# Substitutions in a nanobody against putative glutaredoxin.1

The target was putative glutaredoxin.1 from Actinomycetes. Its binding site was a mostly helical surface bordered by a loop, and the binder was a nanobody of 116 residues.

Target sequence: MTKPLPASDEVVLYWRPGCPFCIKLRTQLRFSRLRYTEVNIWKSPDAAAYVRSVADGNETVPTVNVAGHPLVNPSRQELLAAVREHAPQALR

Starting nanobody: EVQLVESGGGLVQPGRSLTLSCAASGFTSRIFFGGWYRQAPGKQRELVAAIVDDETNYADSVKGRFTISRDNAKNSIYLQMNSLRPEDTALYYCAAHPLSAYGPYWGQGTQVTVSS

Modelled complex:
């Protein structure tokens, strides 16, 4: 039950409840000007499948799709650099 | 039962300071995330300061004036608010959750009013 990936101009953060790295990244992003969508992989089998497809078969979170470019467990700096390169319109 | 109780709000003159406290009870592990939100009349709730693990972050509007801290021995988080301005007037809520639980849990809020 796999759905298509988000549109190439979007930033989508995949997360799960109770994940410390997810909590940290999401909090850091709340203080940034990044516009993005959050998807709880425990509530979406398609999202979980997507994460497995880019994280060597694991449901490693946080995972972020930046305009079609996956980042597995990125730092805030790595994520914002990818956004500046591939989806600069998401920064405001 | 998990409870967060804020205290320390009040009416103060511009330029003064307040310390808000948030005592958590019922957590099964240490505070991992702690945050202070505020909501002024007619505005959306805004996260102004957060501590996650040991990293602090602040909204631009309060950076340099507000300091969040955590005392795990007291299971509490604090917000030191210096150089208060009328635009800091709001209902302040703490939010927190422990390392291994889902969250966040919310307090009921404490009013801060900055007026001449």
């Amino acid at each position: 039950m796999t759905k298509p990936l988000p549109a190439s101009d979007e930033v989508v953060l995949y997360w799960r409840p109770g994940c410390p790295f997810c909590i940290k990244l999401r909090t850091q992003l709340r203080f940034s000007r990044l516009r993005y969508t959050e998807v709880n992989i425990w509530k979406s089998p398609d999202a979980a499948a997507y994460v497995r497809s880019v994280a060597d078969g694991n449901e490693t979170v946080p995972t972020v799709n930046v305009a079609g470019h996956p980042l597995v467990n990125p730092s805030r700096q790595e994520l914002l650099a990818a956004v500046r390169e591939h989806a600069p319109q998401a920064l405001r | 039962e998990v409870q967060l109780v804020e205290s320390g709000g009040g009416l103060v003159q511009p330029g003064r300071s307040l310390t808000l406290s948030c005592a958590a009870s019922g957590f099964t592990s240490r505070i991992f995330f702690g945050g202070w939100y505020r909501q002024a009349p007619g505005k959306q709730r805004e996260l102004v300061a957060a501590i996650v693990d040991d990293e602090t972050n602040y909204a631009d509007s309060v950076k340099g004036r507000f300091t969040i801290s955590r005392d795990n021995a007291k299971n509490s988080i604090y917000l030191q608010m210096n150089s208060l301005r009328p635009e800091d007037t709001a209902l302040y809520y703490c939010a927190a959750h422990p390392l291994s639980a889902y969250g966040p849990y919310w307090g009921q809020g404490t009013q801060v009013t900055v007026s001449s």

With each chain numbered sequentially, the site comprised target loop residues P17 and G18 and helical residues P20, I23, K24, T27, Q28, R30, F31, W42 and R76. The binder's CDR1 lay around target I23, its CDR2 reached from target K24 to F31, and its CDR3 covered the loop end.

All structures and binding effects here were computed and would need experiments to confirm them. Each step was made on, and compared with, the best design so far, called the reference.

## Step 1: A59V

With A59V, recognition of the target was predicted to improve. In CDR2, alanine had only grazed target F31, whereas valine rested against it, probably burying more of the hydrophobic ring. Binder F32 and D53 also gained contact with target K24. This variant became the reference.

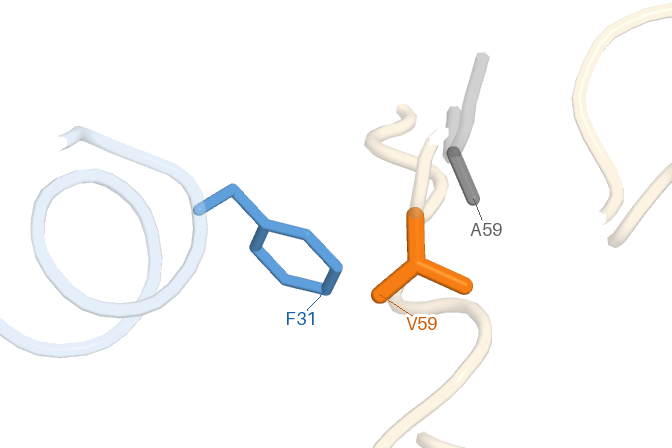
A59V beside target F31, with the old side chain gray, the new one orange and the target residue blue. In every panel, a dashed line is a polar contact in that particular model; the text follows the consensus of the predictions, so the two can differ.

## Step 2: E55M

E55M in the binder gave poorer predicted binding than the reference. This CDR2 glutamate had formed a hydrogen bond with target Q28 and a salt bridge with target R76. Uncharged methionine still lay against Q28 but made neither bond, the likely cause of the decline. Binder F32 also lost target K24, and binder Y102 lost target G18.

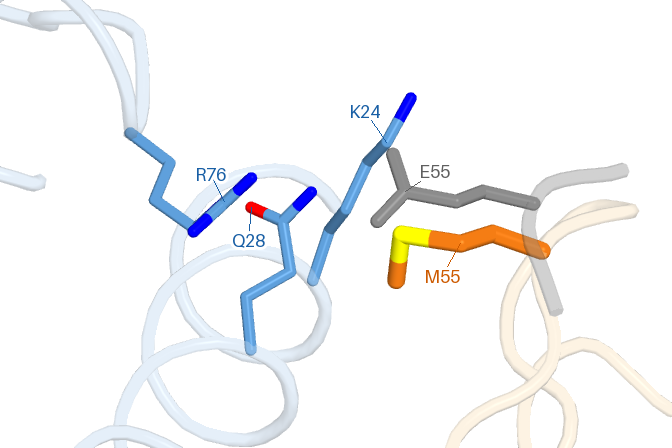
E55M with target K24, Q28 and R76.

## Step 3: V59L

For V59L, the computed verdict was roughly neutral for binding. Leucine, although larger, only brushed target F31, and binder D53 no longer rested on target K24. These losses carried no evident cost, so contacts alone did not explain the result. Valine stayed.

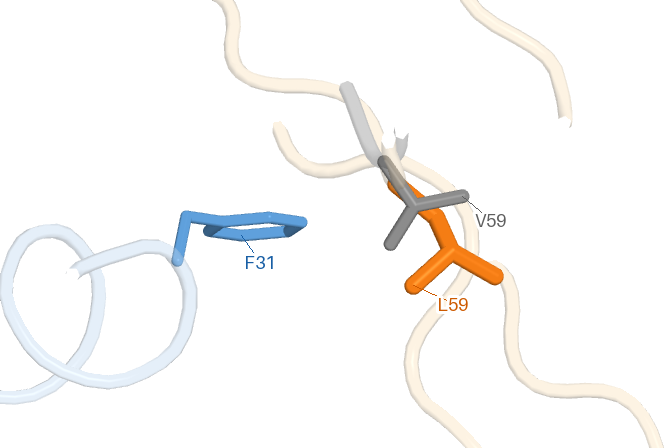
V59L beside target F31.

## Step 4: Y58N

Versus the reference, Y58N was predicted to be a far weaker binder. Both residues at this CDR2 position made only marginal contact with target F31, which explained little. Binder F32 lost its contact with target I23, however, so the tyrosine may have supported the binding loops indirectly.

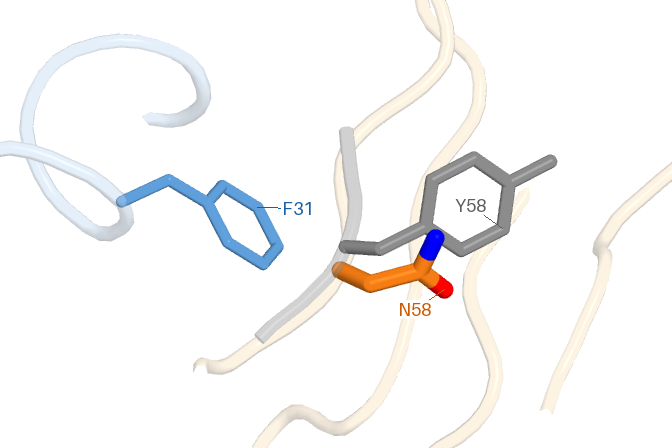
Y58N near target F31.

## Step 5: F33I+E55Q

Against the reference, F33I+E55Q was predicted to leave a much poorer binder. F33 in CDR1 had covered target I23 and T27, while E55 had bonded to target Q28 and R76. The variant could not be placed reliably on the target. Losing both a ring and a charge may have been responsible, but this step did not separate them.

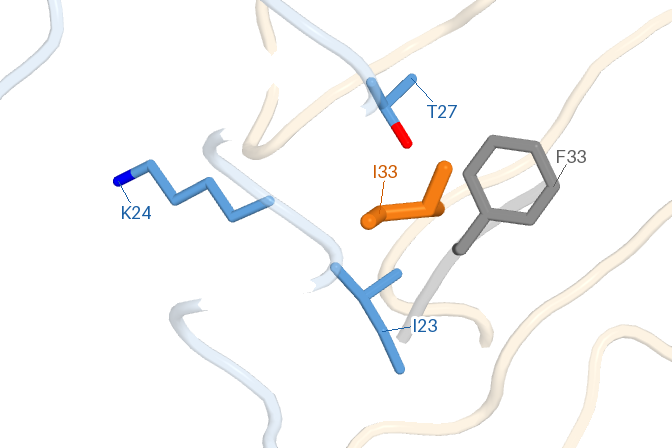
F33I with target I23, K24 and T27.

## Step 6: A50L

With A50L, recognition was expected to deteriorate sharply. The small CDR2 alanine had sat directly against target F31, and leucine yielded no dependable bound structure. There was probably no room for a longer side chain beneath the ring.

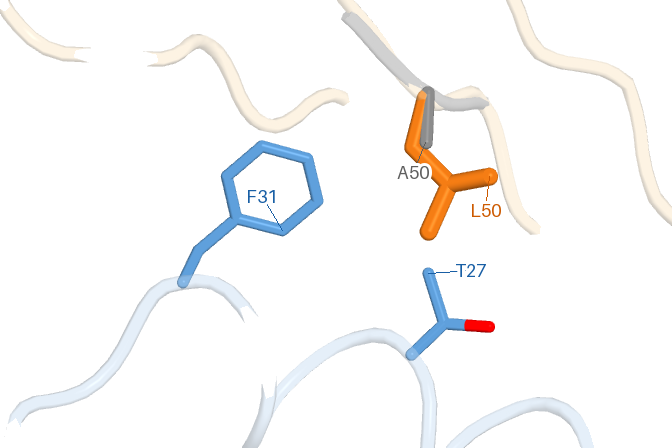
A50L laid onto the earlier design's pose, with target T27 and F31.

## Step 7: E55Q

E55Q alone made a poorer predicted binder than the reference. Glutamine preserved the hydrogen bond to target Q28 but lost the salt bridge to target R76, suggesting that charge mattered. Binder Y102 also left target P17, G18 and W42. The decline was smaller than in step 5, implying that F33I had added to the damage there.

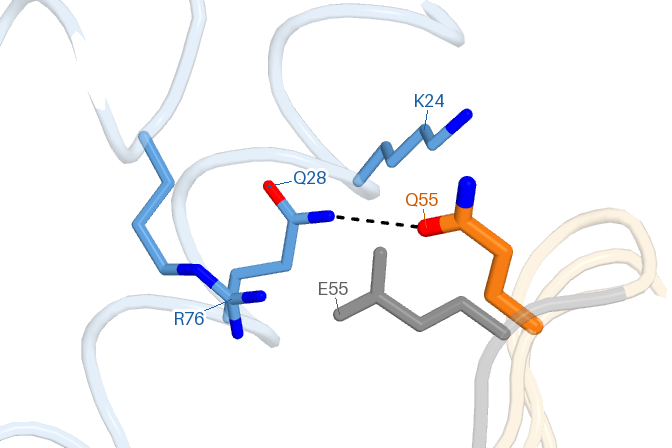
E55Q with target K24, Q28 and R76.

## Step 8: E55S

The computed verdict on E55S was destabilizing for binding. Serine scarcely reached target Q28 and made no salt bridge with target R76, presumably because it was short and neutral. Binder Y102 again lost target P17, G18 and W42.

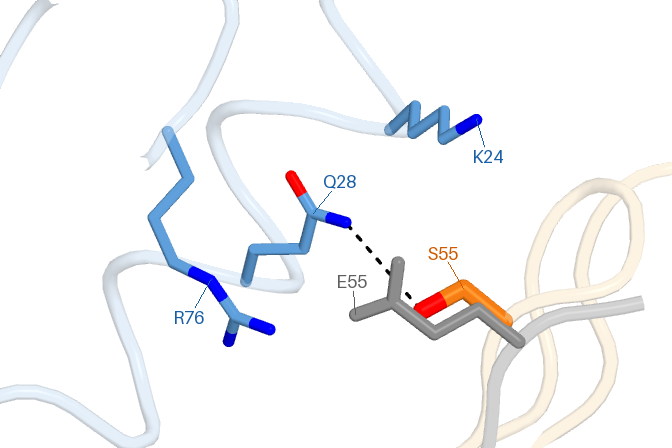
E55S with target K24, Q28 and R76.

## Step 9: E55H

Versus the reference, E55H was modelled as much the weaker binder. Histidine lay against target K24 and hydrogen-bonded to it, giving up target Q28 and R76. The new bond apparently could not replace glutamate's interactions, although the contacts did not explain why histidine fared worse than serine.

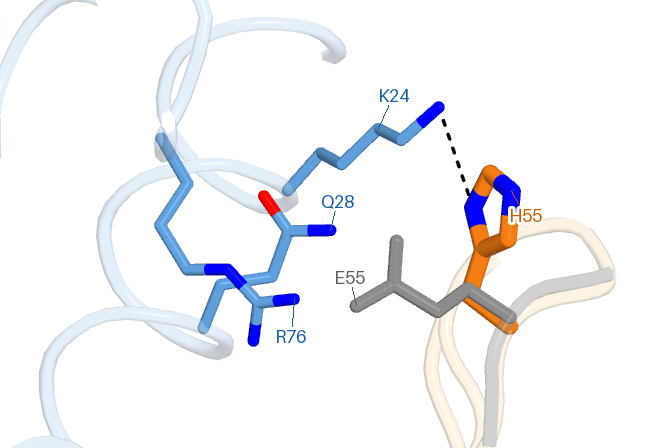
E55H with target K24, Q28 and R76.

## Step 10: Y102G

Against the reference, Y102G was predicted to leave binding about unchanged. This CDR3 tyrosine had covered target P17, G18 and W42, whereas glycine made no lasting contact. The ring therefore seemed to contribute little overall, despite its visible contacts. The reference was retained.

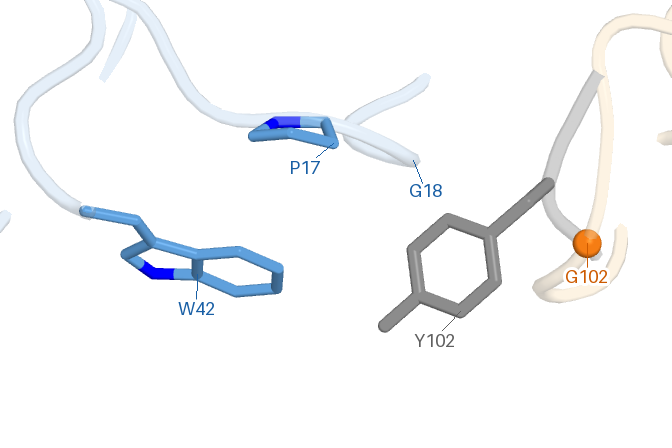
Y102G with target P17, G18 and W42.

## Step 11: A50Y+D53T

With A50Y+D53T, recognition was predicted to deteriorate greatly. In CDR2, A50 had met target F31, and D53 had formed a salt bridge with target K24. No trustworthy complex emerged for the variant. Crowding by tyrosine would fit the A50L result, but removing the aspartate's charge could also have contributed.

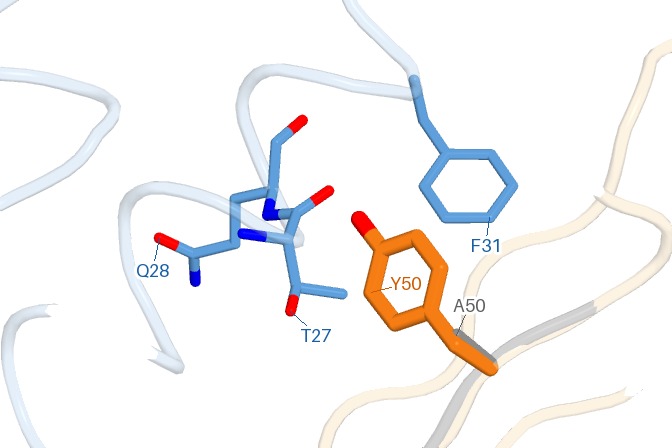
A50Y laid onto the earlier design's pose, with target T27, Q28 and F31.

## Step 12: S100F+Y102L

S100F+Y102L in the binder gave better predicted binding than the reference. In CDR3, S100 had lacked a stable partner, whereas phenylalanine settled against target P20. L102 kept target P17 but not, in this model, G18 or W42. Aromatic rings often pair well with proline, a plausible source of the gain, though neither substitution was tested alone. Both entered the reference.

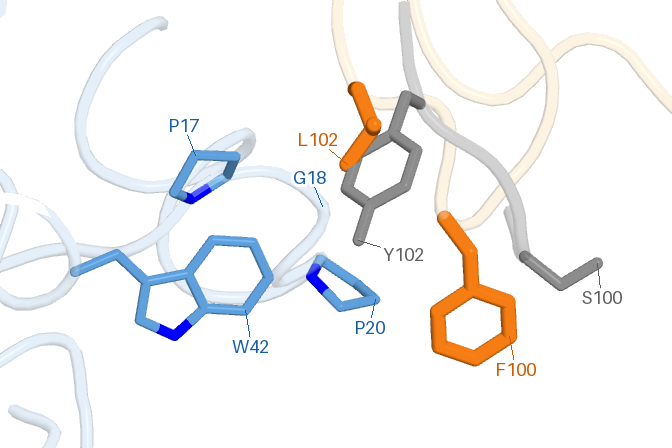
S100F+Y102L with target P17, G18, P20 and W42.

## Step 13: E55Q

For E55Q on the updated reference, the computed verdict was destabilizing for binding. Glutamine kept both its hydrogen bond and its close fit with target Q28, and only the salt bridge to target R76 disappeared. This was the clearest sign that the negative charge itself mattered.

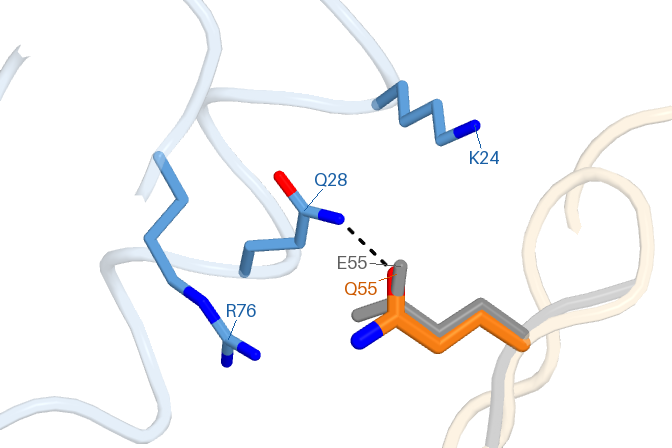
E55Q with target K24, Q28 and R76.

## Step 14: F32W

Versus the reference, F32W was predicted to be the stronger binder. Tryptophan kept this CDR1 position against target P20 and I23 and added a hydrogen bond to the P20 backbone. Its indole NH, a donor that phenylalanine lacks, probably explained the gain. W32 was carried forward.

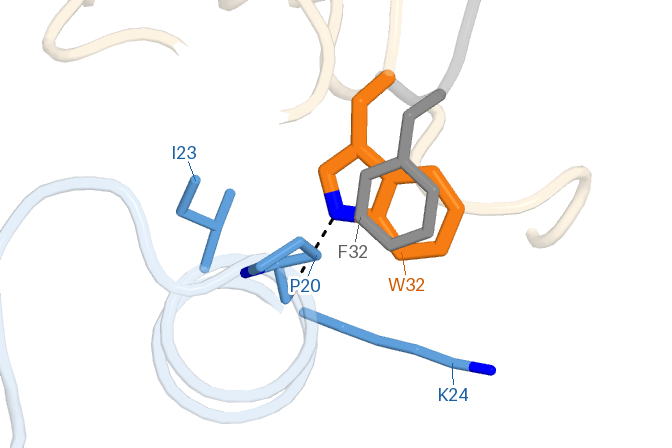
F32W with target P20, I23 and K24.

## Step 15: F33W

Against the reference, F33W was expected to leave a poorer binder. Tryptophan still met target I23 but exchanged packing against target T27 for a hydrogen bond. Meanwhile, binder W32 lost its bond to target P20, and binder D53 its packing against target K24. The larger ring seemed to gain a bond at the expense of the surrounding fit.

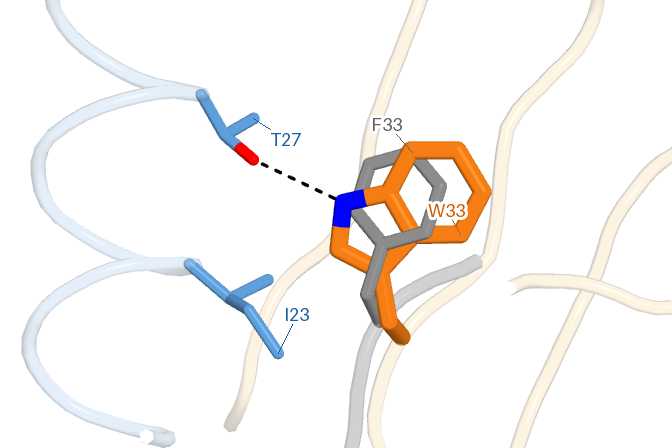
F33W with target I23 and T27.

## Step 16: A50L+A101E

With A50L+A101E, predicted recognition deteriorated severely. A50 had fitted against target F31, while A101 in CDR3 had only skimmed target G18. The variant's binding position was uncertain. Since A50L alone had behaved similarly, it was probably sufficient, and the effect of A101E remained unknown.

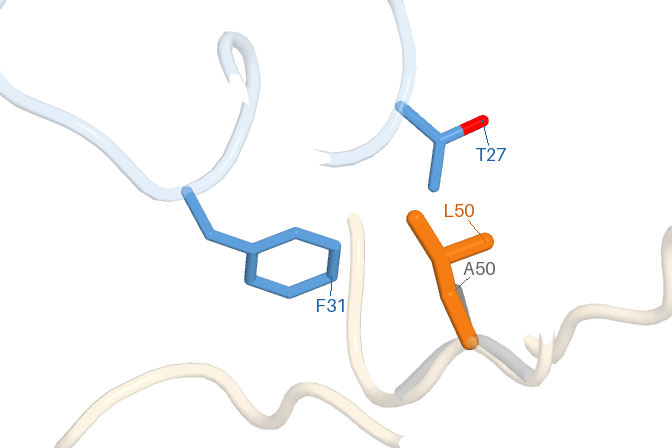
A50L laid onto the earlier design's pose, with target T27 and F31.

## Step 17: W32F+G34A

W32F+G34A in the binder gave poorer computed binding than the reference. Phenylalanine touched target P20, I23 and K24 but lacked the backbone hydrogen bond. Position 34, also in CDR1, had no persistent target contact before or after. Binder V52 gained target I23, while binder E55 fitted less closely against target Q28. In light of step 14, the missing bond was a likely cause, though G34A was not isolated.

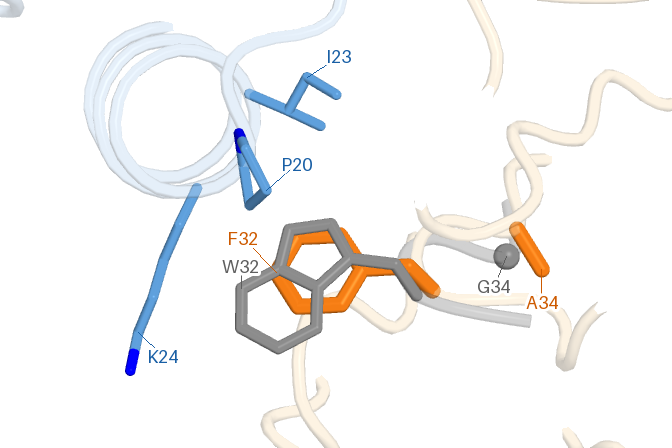
W32F+G34A with target P20, I23 and K24.

## Step 18: N57W

The computed verdict on N57W was strongly destabilizing for binding. The CDR2 asparagine had lain against target F31, and tryptophan left no credible bound arrangement. As at position 50, added bulk probably crowded the space around the ring.

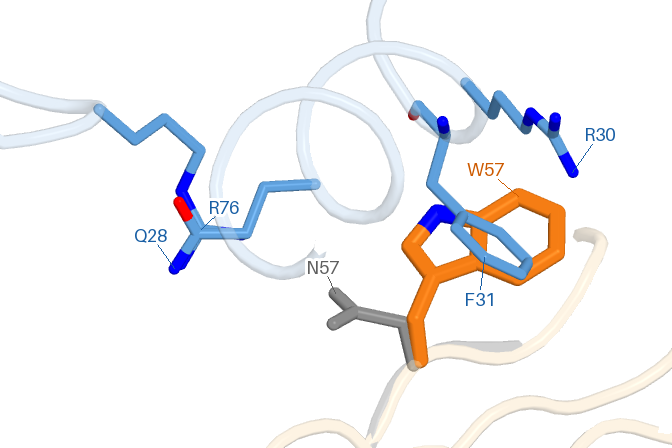
N57W laid onto the earlier design's pose, with target Q28, R30, F31 and R76.

## The resulting design

The best design in the series carried F32W+A59V+S100F+Y102L. It was predicted to bind far better than the start, and its interface was modelled with confidence.

Final nanobody: EVQLVESGGGLVQPGRSLTLSCAASGFTSRIWFGGWYRQAPGKQRELVAAIVDDETNYVDSVKGRFTISRDNAKNSIYLQMNSLRPEDTALYYCAAHPLFALGPYWGQGTQVTVSS

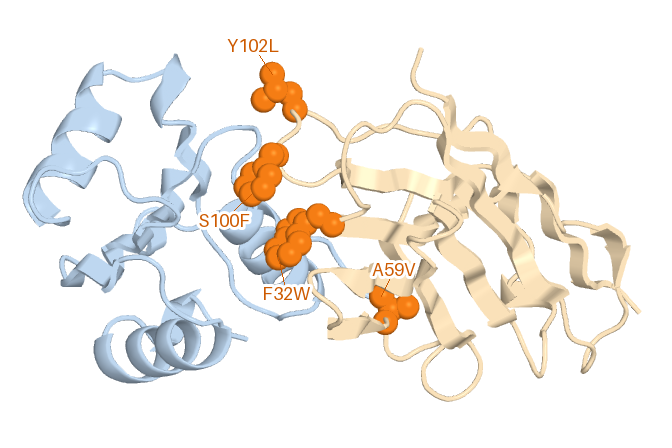
The final complex, with the target pale blue, the binder pale orange and side chains that differ from the start as orange spheres.

## What this target wanted from a binder

Around target F31, the predictions favored a snug cradle of binder L47, A50, N57 and V59. Position 59 suited a medium hydrophobic residue, valine or leucine, whereas positions 50 and 57 did best kept small.

Over target P20, I23 and T27, they favored aromatic residues: tryptophan at binder position 32 for its backbone hydrogen bond, phenylalanine at 33, and phenylalanine at 100 in combination with L102. Position 102 appeared tolerant.

Facing target Q28 and R76, they favored glutamate at binder position 55 over every replacement tried. Binder D53 supplied a matching charge for target K24, though its value was never tested alone.

The changes to avoid, by these predictions, were added bulk at binder positions 50 and 57, loss of the charge at 55, tryptophan and probably isoleucine at 33, and asparagine in place of Y58, which mattered despite scarcely meeting the target.